Client: Which surface does this nanobody cover? The target is a DUF493 domain-containing protein from a Lentisphaerota bacterium, possibly just one domain of it.

Target: MIKLNMPDVTPGKPEIIFPTSWSYRAVVDAANGSVLENLNRILEKYGYQERFAAGNASSGQRYKSFHVTVQLPSRAVMNELGKALGEVEGVKFLL

Starting binder: EVQLVESGGGLVQPGGSLRLSCAASGRIYDPIVYAWFRQAPGQEREFVAGINWIYDLTLYADSVRGRFTNSRDNSKNTLYLQMNSLRAEDTAVYYCAAVRFEYDSSSGSEVLKFYWGQGTLVTVSS

Predicted complex (target, then binder):
Amino acid sequence: MIKLNMPDVTPGKPEIIFPTSWSYRAVVDAANGSVLENLNRILEKYGYQERFAAGNASSGQRYKSFHVTVQLPSRAVMNELGKALGEVEGVKFLL
Amino acid sequence: EVQLVESGGGLVQPGGSLRLSCAASGRIYDPIVYAWFRQAPGQEREFVAGINWIYDLTLYADSVRGRFTNSRDNSKNTLYLQMNSLRAEDTAVYYCAAVRFEYDSSSGSEVLKFYWGQGTLVTVSS
């Protein structure tokens, strides 16, 4: 029987104490112009006032990045928001 | 310094399967994404698949979704790419990558850094 109060420990994943401040970094193909607006819509949908800001270009300027720092209440919210952000069309990596 | 070594490439018929492995060694401080890229002759290197298992998130290029599976052994620094239903257009050199942000003193900010393996050739031909 899996107990609900067990630590959120998965082999090879960091242990994280919630609530926590967390930074998402979305890496996109530099040619894609609409990804920022769509990333910010996800934040709005989840009730966050923070918005993604542009980061530095990647090696060769093929990719660009956007980043945001938000307060997360749990692993479940971290994963759910992370999946939603990563599945935005044009996102190649979410870090 | 980090090193990535791919293996498992080879010649395979269309419709066949192949499994690539990528062994990571050296020091990578908390890499968040491991990925596969590929490069066909005369083409730019293109993203194939990436895994960020902090979020339980695996992303695939549209051209390989449903046919390729990217995974990582939780107890090892080894990344796998299972390639099924291979097609001639999958012919390429496949590269393993570790992707993270690193502080760059010359710019005074974080930059996106790729650590590349040497590549392994996959040829899909009759």

Consultant: It covers a face of strands, including target Trp22, Arg25 and Phe93 to Leu95, plus an adjoining helix and loops. Every structure and outcome here comes from computer prediction, with no experiment behind it. Numbering is sequential along each chain, not by an antibody scheme. Each design builds on the best so far, the template.

Client: What does V111E do in CDR3?

Consultant: Binder Val111 only grazes target Asn56. The mutation is expected to make little difference, so the template stays. Glutamate finds no lasting partner, and there is probably little to lose here.

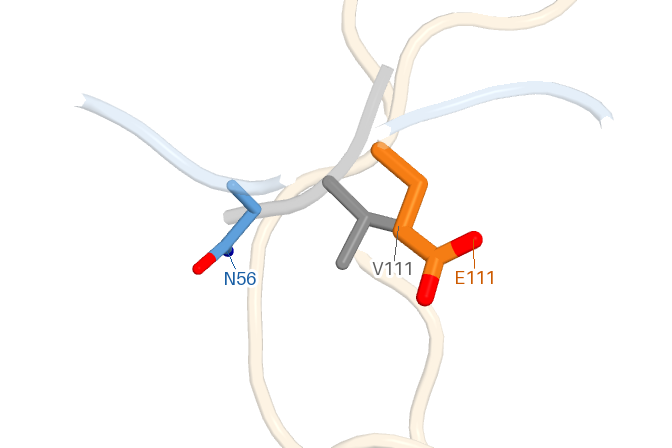
V111E by target Asn56, with the old side chain gray, the new one orange and the target blue. These views use one predicted model apiece and draw its polar contacts as dashes; a bond that most other predictions lack is treated as absent in the text.

Client: And A35I/D56N?

Consultant: In CDR1, Ala35 brushes target Phe93; in CDR2, Asp56 forms a salt bridge with target Lys13. The pair is expected to hurt badly. No reliable binding pose emerges, so crowding and the lost charge both remain possible causes.

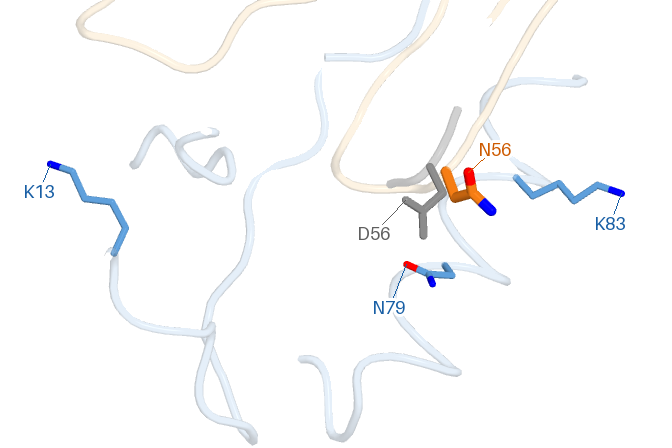
D56N with target Lys13, Asn79 and Lys83.

Client: What about Y55R?

Consultant: Tyr55 in CDR2 hydrogen-bonds to target Trp22 and nestles among that residue, Tyr24, Met78, Gly82, Leu94 and Leu95. Arginine is expected to hurt severely. The binder cannot be placed with confidence, probably because this largely hydrophobic pocket accommodates a charge poorly.

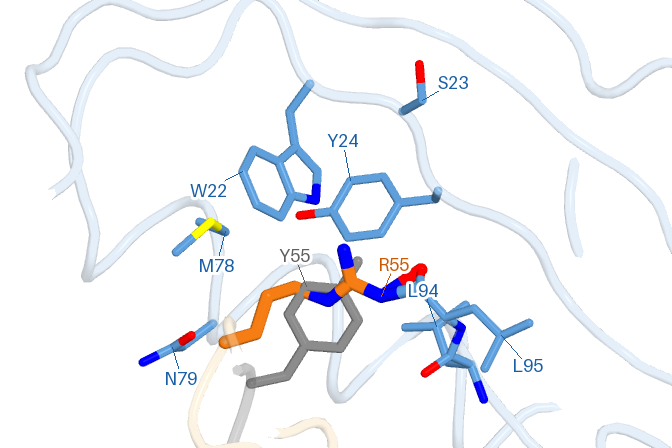
Y55R among target Trp22, Tyr24, Met78, Leu94 and Leu95.

Client: How does S107D/S109T/V111L fare?

Consultant: All three sit in CDR3 by target Asn56, which Ser109 hydrogen-bonds to and the others skim. Together they are expected to hurt. That bond disappears, as does binder Ile32's packing against target Leu95. Either loss could matter.

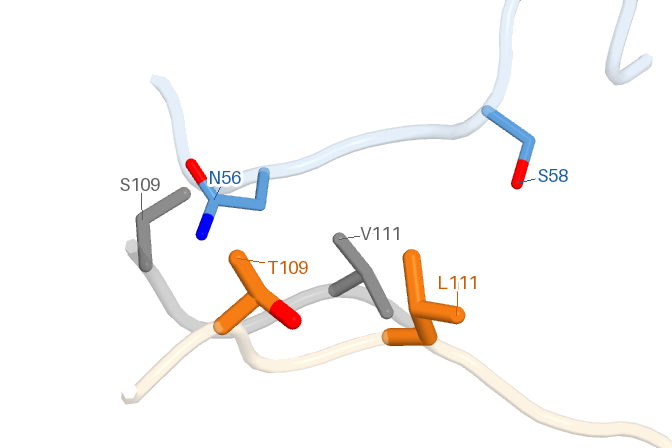
S109T/V111L near target Asn56 and Ser58.

Client: And I54Y/Y55M/L57H in CDR2?

Consultant: Binder Ile54 rests on target Pro14 and Trp22, Tyr55 fills its pocket, and Leu57 meets target Lys83 and Leu94. This design is expected to hurt. Tyr54 adds target Ile16, and His57 lies against target Gly82 and Lys83, but Met55 keeps only target Tyr24 and Leu94. Losing the pocket's ring and hydrogen bond may outweigh the gains.

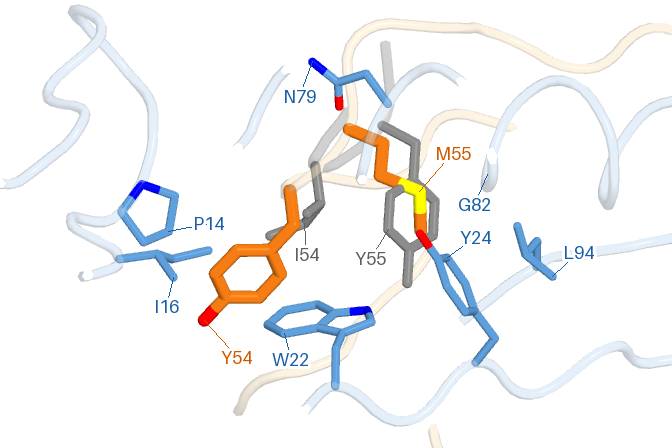
I54Y/Y55M with target Pro14, Ile16, Trp22, Tyr24 and Leu94.

Client: What happens with L112G?

Consultant: Leu112 in CDR3 lies against target Val27, Ser58 and Tyr63. Glycine is expected to hurt greatly. No dependable pose results; removing the side chain presumably leaves a gap and loosens the loop.

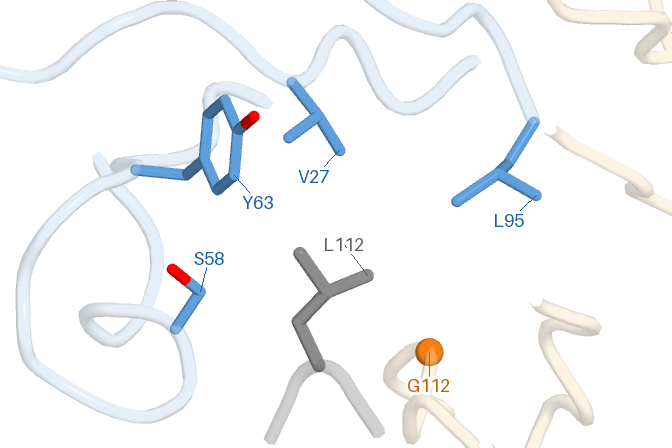
L112G laid onto the earlier design's pose, with target Val27, Ser58, Tyr63 and Leu95.

Client: And P31R?

Consultant: Pro31 in CDR1 has no consistent contact with the target. The mutation is expected to help, and this design becomes the template. Arg31 leans on target Trp22 and hydrogen-bonds to the backbone of target Ser23 and Leu95, so its reach and hydrogen-bond donors probably explain the gain. CDR3 also picks up target Ala57 but loses Ser109's hydrogen bond.

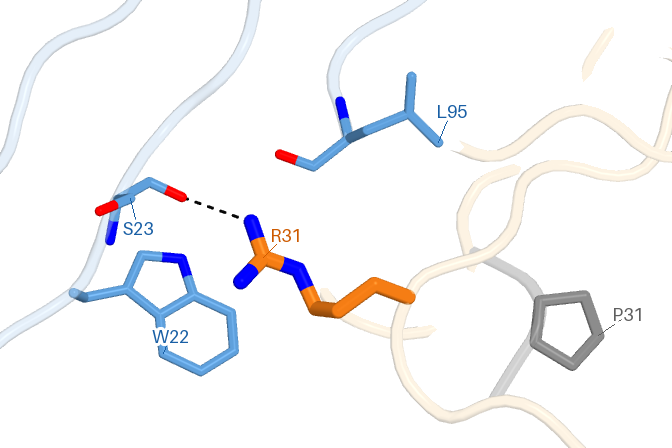
P31R with target Trp22, Ser23 and Leu95, the old binder laid onto the new pose.

Client: What about A35I/R100K?

Consultant: Binder Ala35 and Arg100 lightly touch target Phe93 and Leu95, respectively. The combination is expected to hurt badly. Ile35 presses on Phe93 while binder Val33 loses it, and Lys100 remains marginal. Both designs containing A35I suffer, suggesting crowding, though neither isolates it.

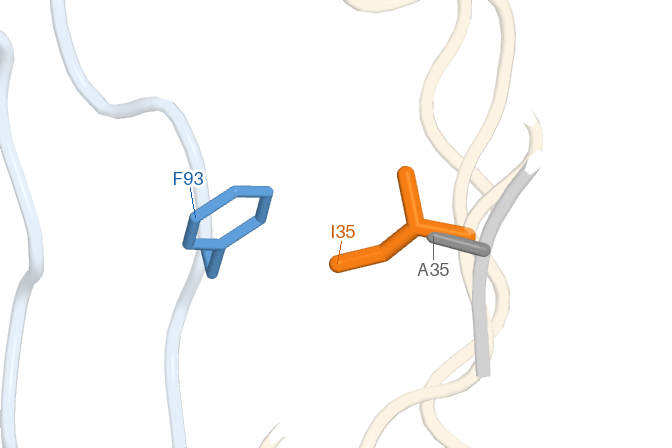
A35I beside target Phe93.

Client: How about F114Q?

Consultant: Phe114 in CDR3 sits against target Tyr63 and Phe93. Glutamine there is expected to hurt. It merely grazes Tyr63, and binder Phe47 loses Phe93 too. A polar amide seems a poor substitute within this aromatic cluster.

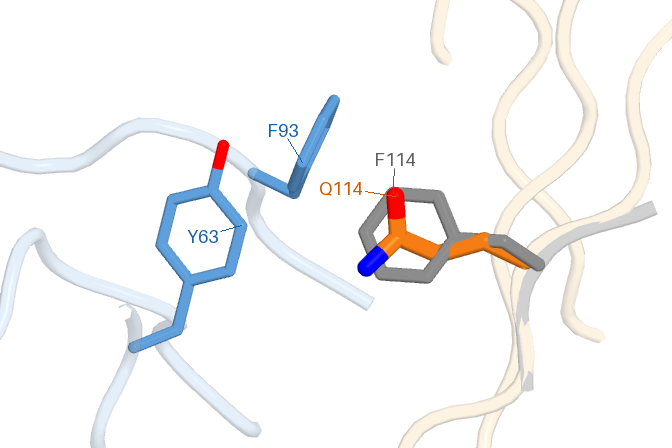
F114Q with target Tyr63 and Phe93.

Client: And D56E?

Consultant: Binder Asp56 pairs with target Lys13 and, in this template, hydrogen-bonds to target Asn79. No real change is expected, and the template stands. Glu56 drops the hydrogen bond but keeps the salt bridge, which may be enough.

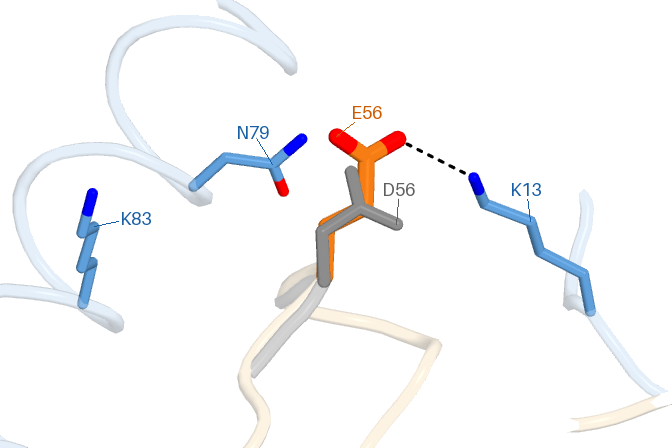
D56E near target Lys13, Asn79 and Lys83.

Client: What comes of V33A/L57D/E110R?

Consultant: Binder Val33 contacts target Phe93 and Leu95, and Leu57 contacts target Lys83 and Leu94. Glu110 in CDR3 forms a salt bridge with target Arg25 and also meets Ala57 and Ser58. The trio is expected to hurt severely. Ala33 keeps only Phe93, Asp57 lands near target Glu87, and Arg110 faces Arg25. Repulsion between like charges is a likely cause.

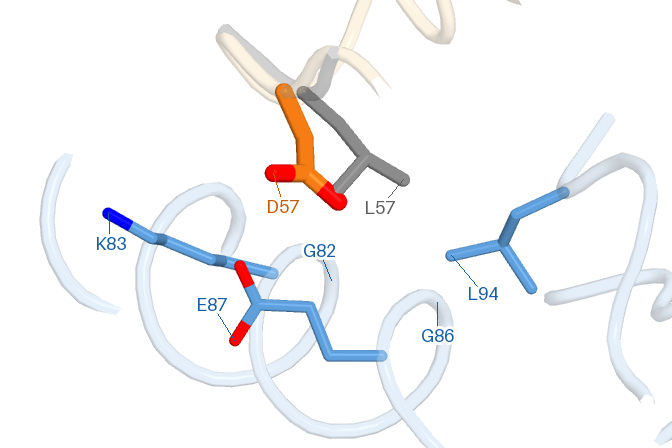
L57D with target Lys83, Glu87 and Leu94.

Client: And V33A/Y34L/W53L?

Consultant: Binder Val33 again starts on target Phe93 and Leu95, Tyr34 has no stable partner, and Trp53 skims target Gly12 and Lys13. This set is expected to help, and all three enter the template. Ala33 retains Phe93, while neither leucine holds a contact. The pose shifts, and binder Asp30 takes over the Lys13 salt bridge from Asp56. Reseating may be the benefit, but the mutated residues' contacts don't explain it.

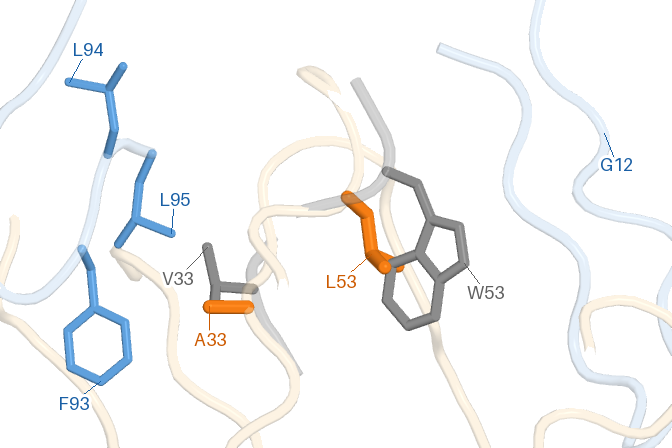
V33A/W53L with target Gly12, Phe93, Leu94 and Leu95.

Client: What does D30P/L57F do?

Consultant: Binder Asp30 holds target Lys13, and Leu57 rests on target Lys83. Changing both is expected to hurt. The pose moves, and Phe57 spreads over target Asn79, Gly82 and Lys83, but Pro30 makes no lasting contact. The lost salt bridge, a stiffer CDR1 or the bulkier ring could be responsible.

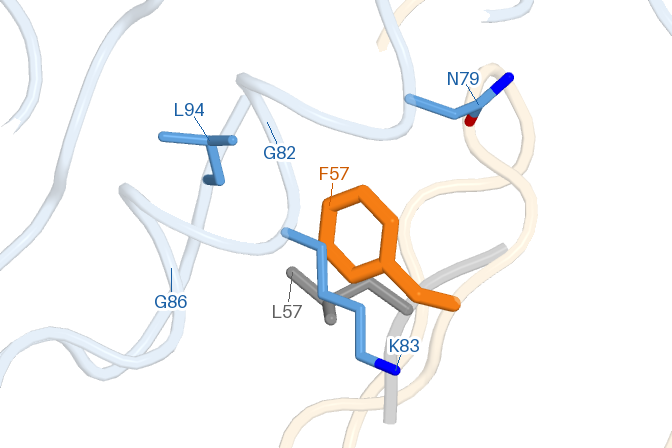
L57F beside target Asn79, Gly82 and Lys83.

Client: What about D56E on this template?

Consultant: Here binder Asp56 lacks a regular partner. The swap is expected to be about neutral and is not kept. Glu56 reaches target Lys13 as binder Asp30 lets go, apparently an even trade, although binder Glu44 also gains a salt bridge to target Arg62.

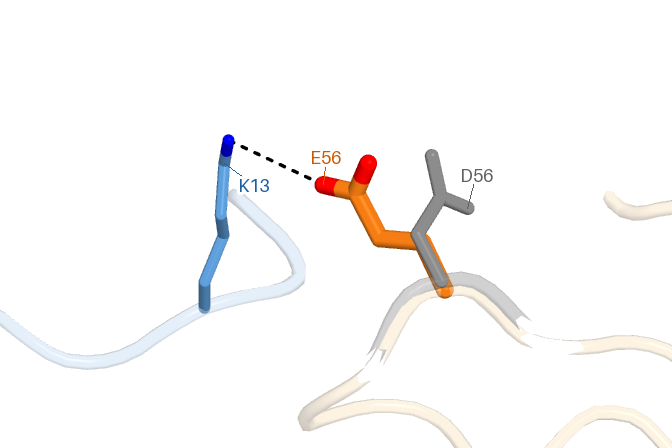
D56E with target Lys13.

Client: And I32D/I54W?

Consultant: Binder Ile32 brushes target Leu95, while Ile54 touches target Trp22 and makes a backbone hydrogen bond to target Arg75. The pair is expected to help, giving a new template. In a shifted pose, Trp54 covers target Pro14, Ile16, Trp22 and Met78, and its backbone bonds to target Lys13. Asp32 stays peripheral. The broad ring plausibly suits this hydrophobic patch, though neither mutation appears alone.

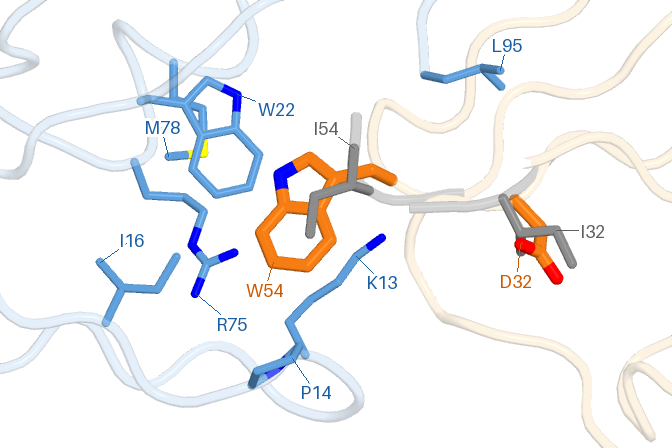
I32D/I54W with target Lys13, Pro14, Ile16, Trp22, Met78 and Leu95.

Client: How does F114T fare?

Consultant: Binder Phe114 still spans target Tyr63 and Phe93. Replacing it is expected to hurt. Threonine holds neither, which, as with glutamine, suggests that this site needs a large nonpolar surface.

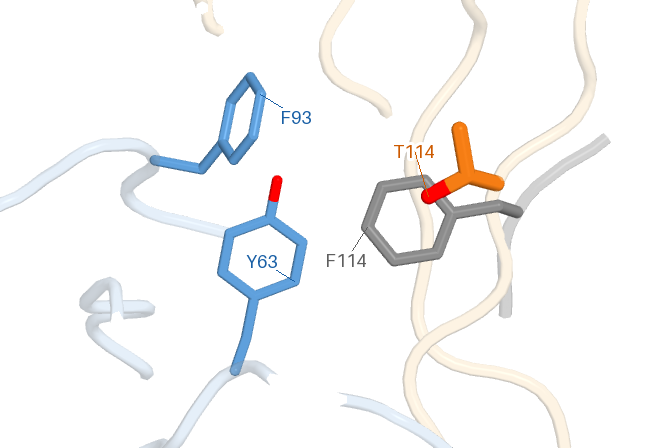
F114T near target Tyr63 and Phe93.

Client: What about E110D/L112V?

Consultant: Binder Glu110 pairs with target Arg25, and Leu112 touches target Val27. The expected effect is negligible, leaving the template unchanged. Asp110 trades the salt bridge for a backbone hydrogen bond to target Asn56, and Val112 keeps Val27 while adding target Leu95. Unlike glycine, valine preserves hydrophobic contact, and the gains may offset the losses.

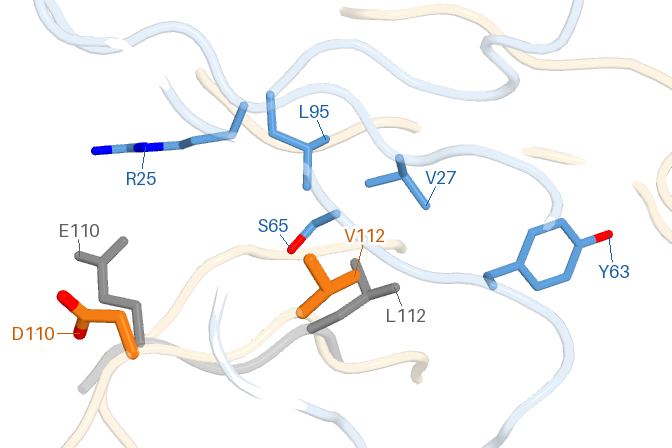
E110D/L112V with target Arg25, Val27 and Leu95.

Client: And R100F/F101W?

Consultant: In CDR3, Arg100 grazes target Leu95, while Phe101 lies across target Arg25, Val27, Ser65, His67 and Leu95. These mutations are expected to hurt greatly. Phe100 stays marginal, and Trp101 loses Val27 and His67, while binder Asn52 loses packing against target Phe93 and Leu94. The larger ring may fit poorly, or Phe100 may reshape the loop.

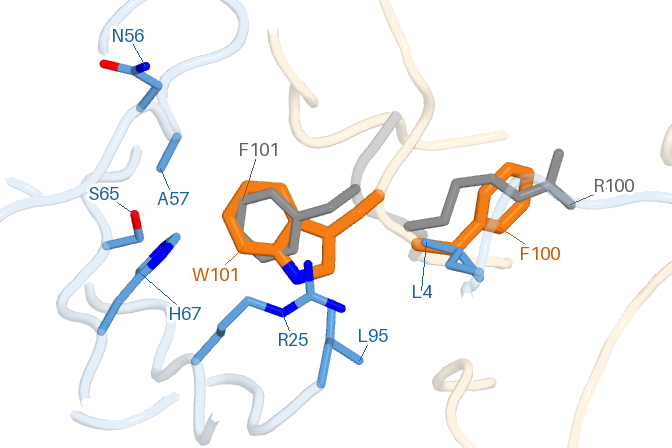
R100F/F101W among target Arg25, Ser65, His67 and Leu95.

Client: Which design is best overall?

Consultant: The one carrying P31R/I32D/V33A/Y34L/W53L/I54W. It is predicted to bind far better than the start, with a confidently modelled interface.

Final binder: EVQLVESGGGLVQPGGSLRLSCAASGRIYDRDALAWFRQAPGQEREFVAGINLWYDLTLYADSVRGRFTNSRDNSKNTLYLQMNSLRAEDTAVYYCAAVRFEYDSSSGSEVLKFYWGQGTLVTVSS

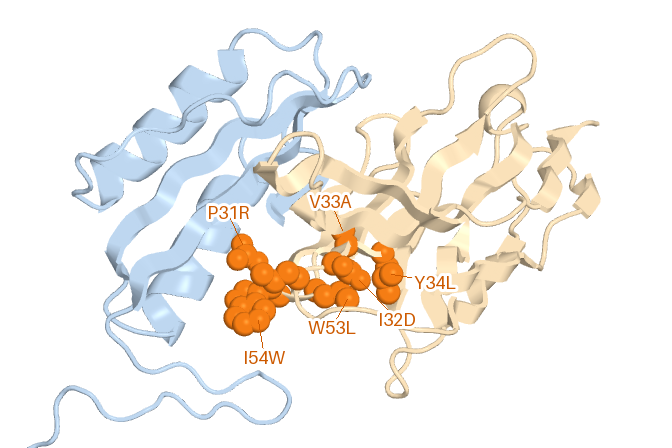
The final complex, target pale blue and binder pale orange, with side chains that differ from the start as orange spheres.

Client: So what does this target want from a binder?

Consultant: The predictions favor well-fitted aromatic rings: binder Tyr55 in the pocket by target Tyr24 and Leu94, Phe101 across the strands, and Phe114 against target Tyr63 and Phe93. They favor arginine at binder position 31, reaching the target's backbone, and an aliphatic side chain at 112, over target Val27. With less certainty, since these come from combined mutations, they favor tryptophan at 54, small residues at 33 and 35, and an acid at 110. Position 56 accepts either acid.

They disfavor arginine at 55, glycine at 112 and smaller polar residues at 114, and probably also a positive charge at 110 facing target Arg25 or a negative one at 57 beside target Glu87.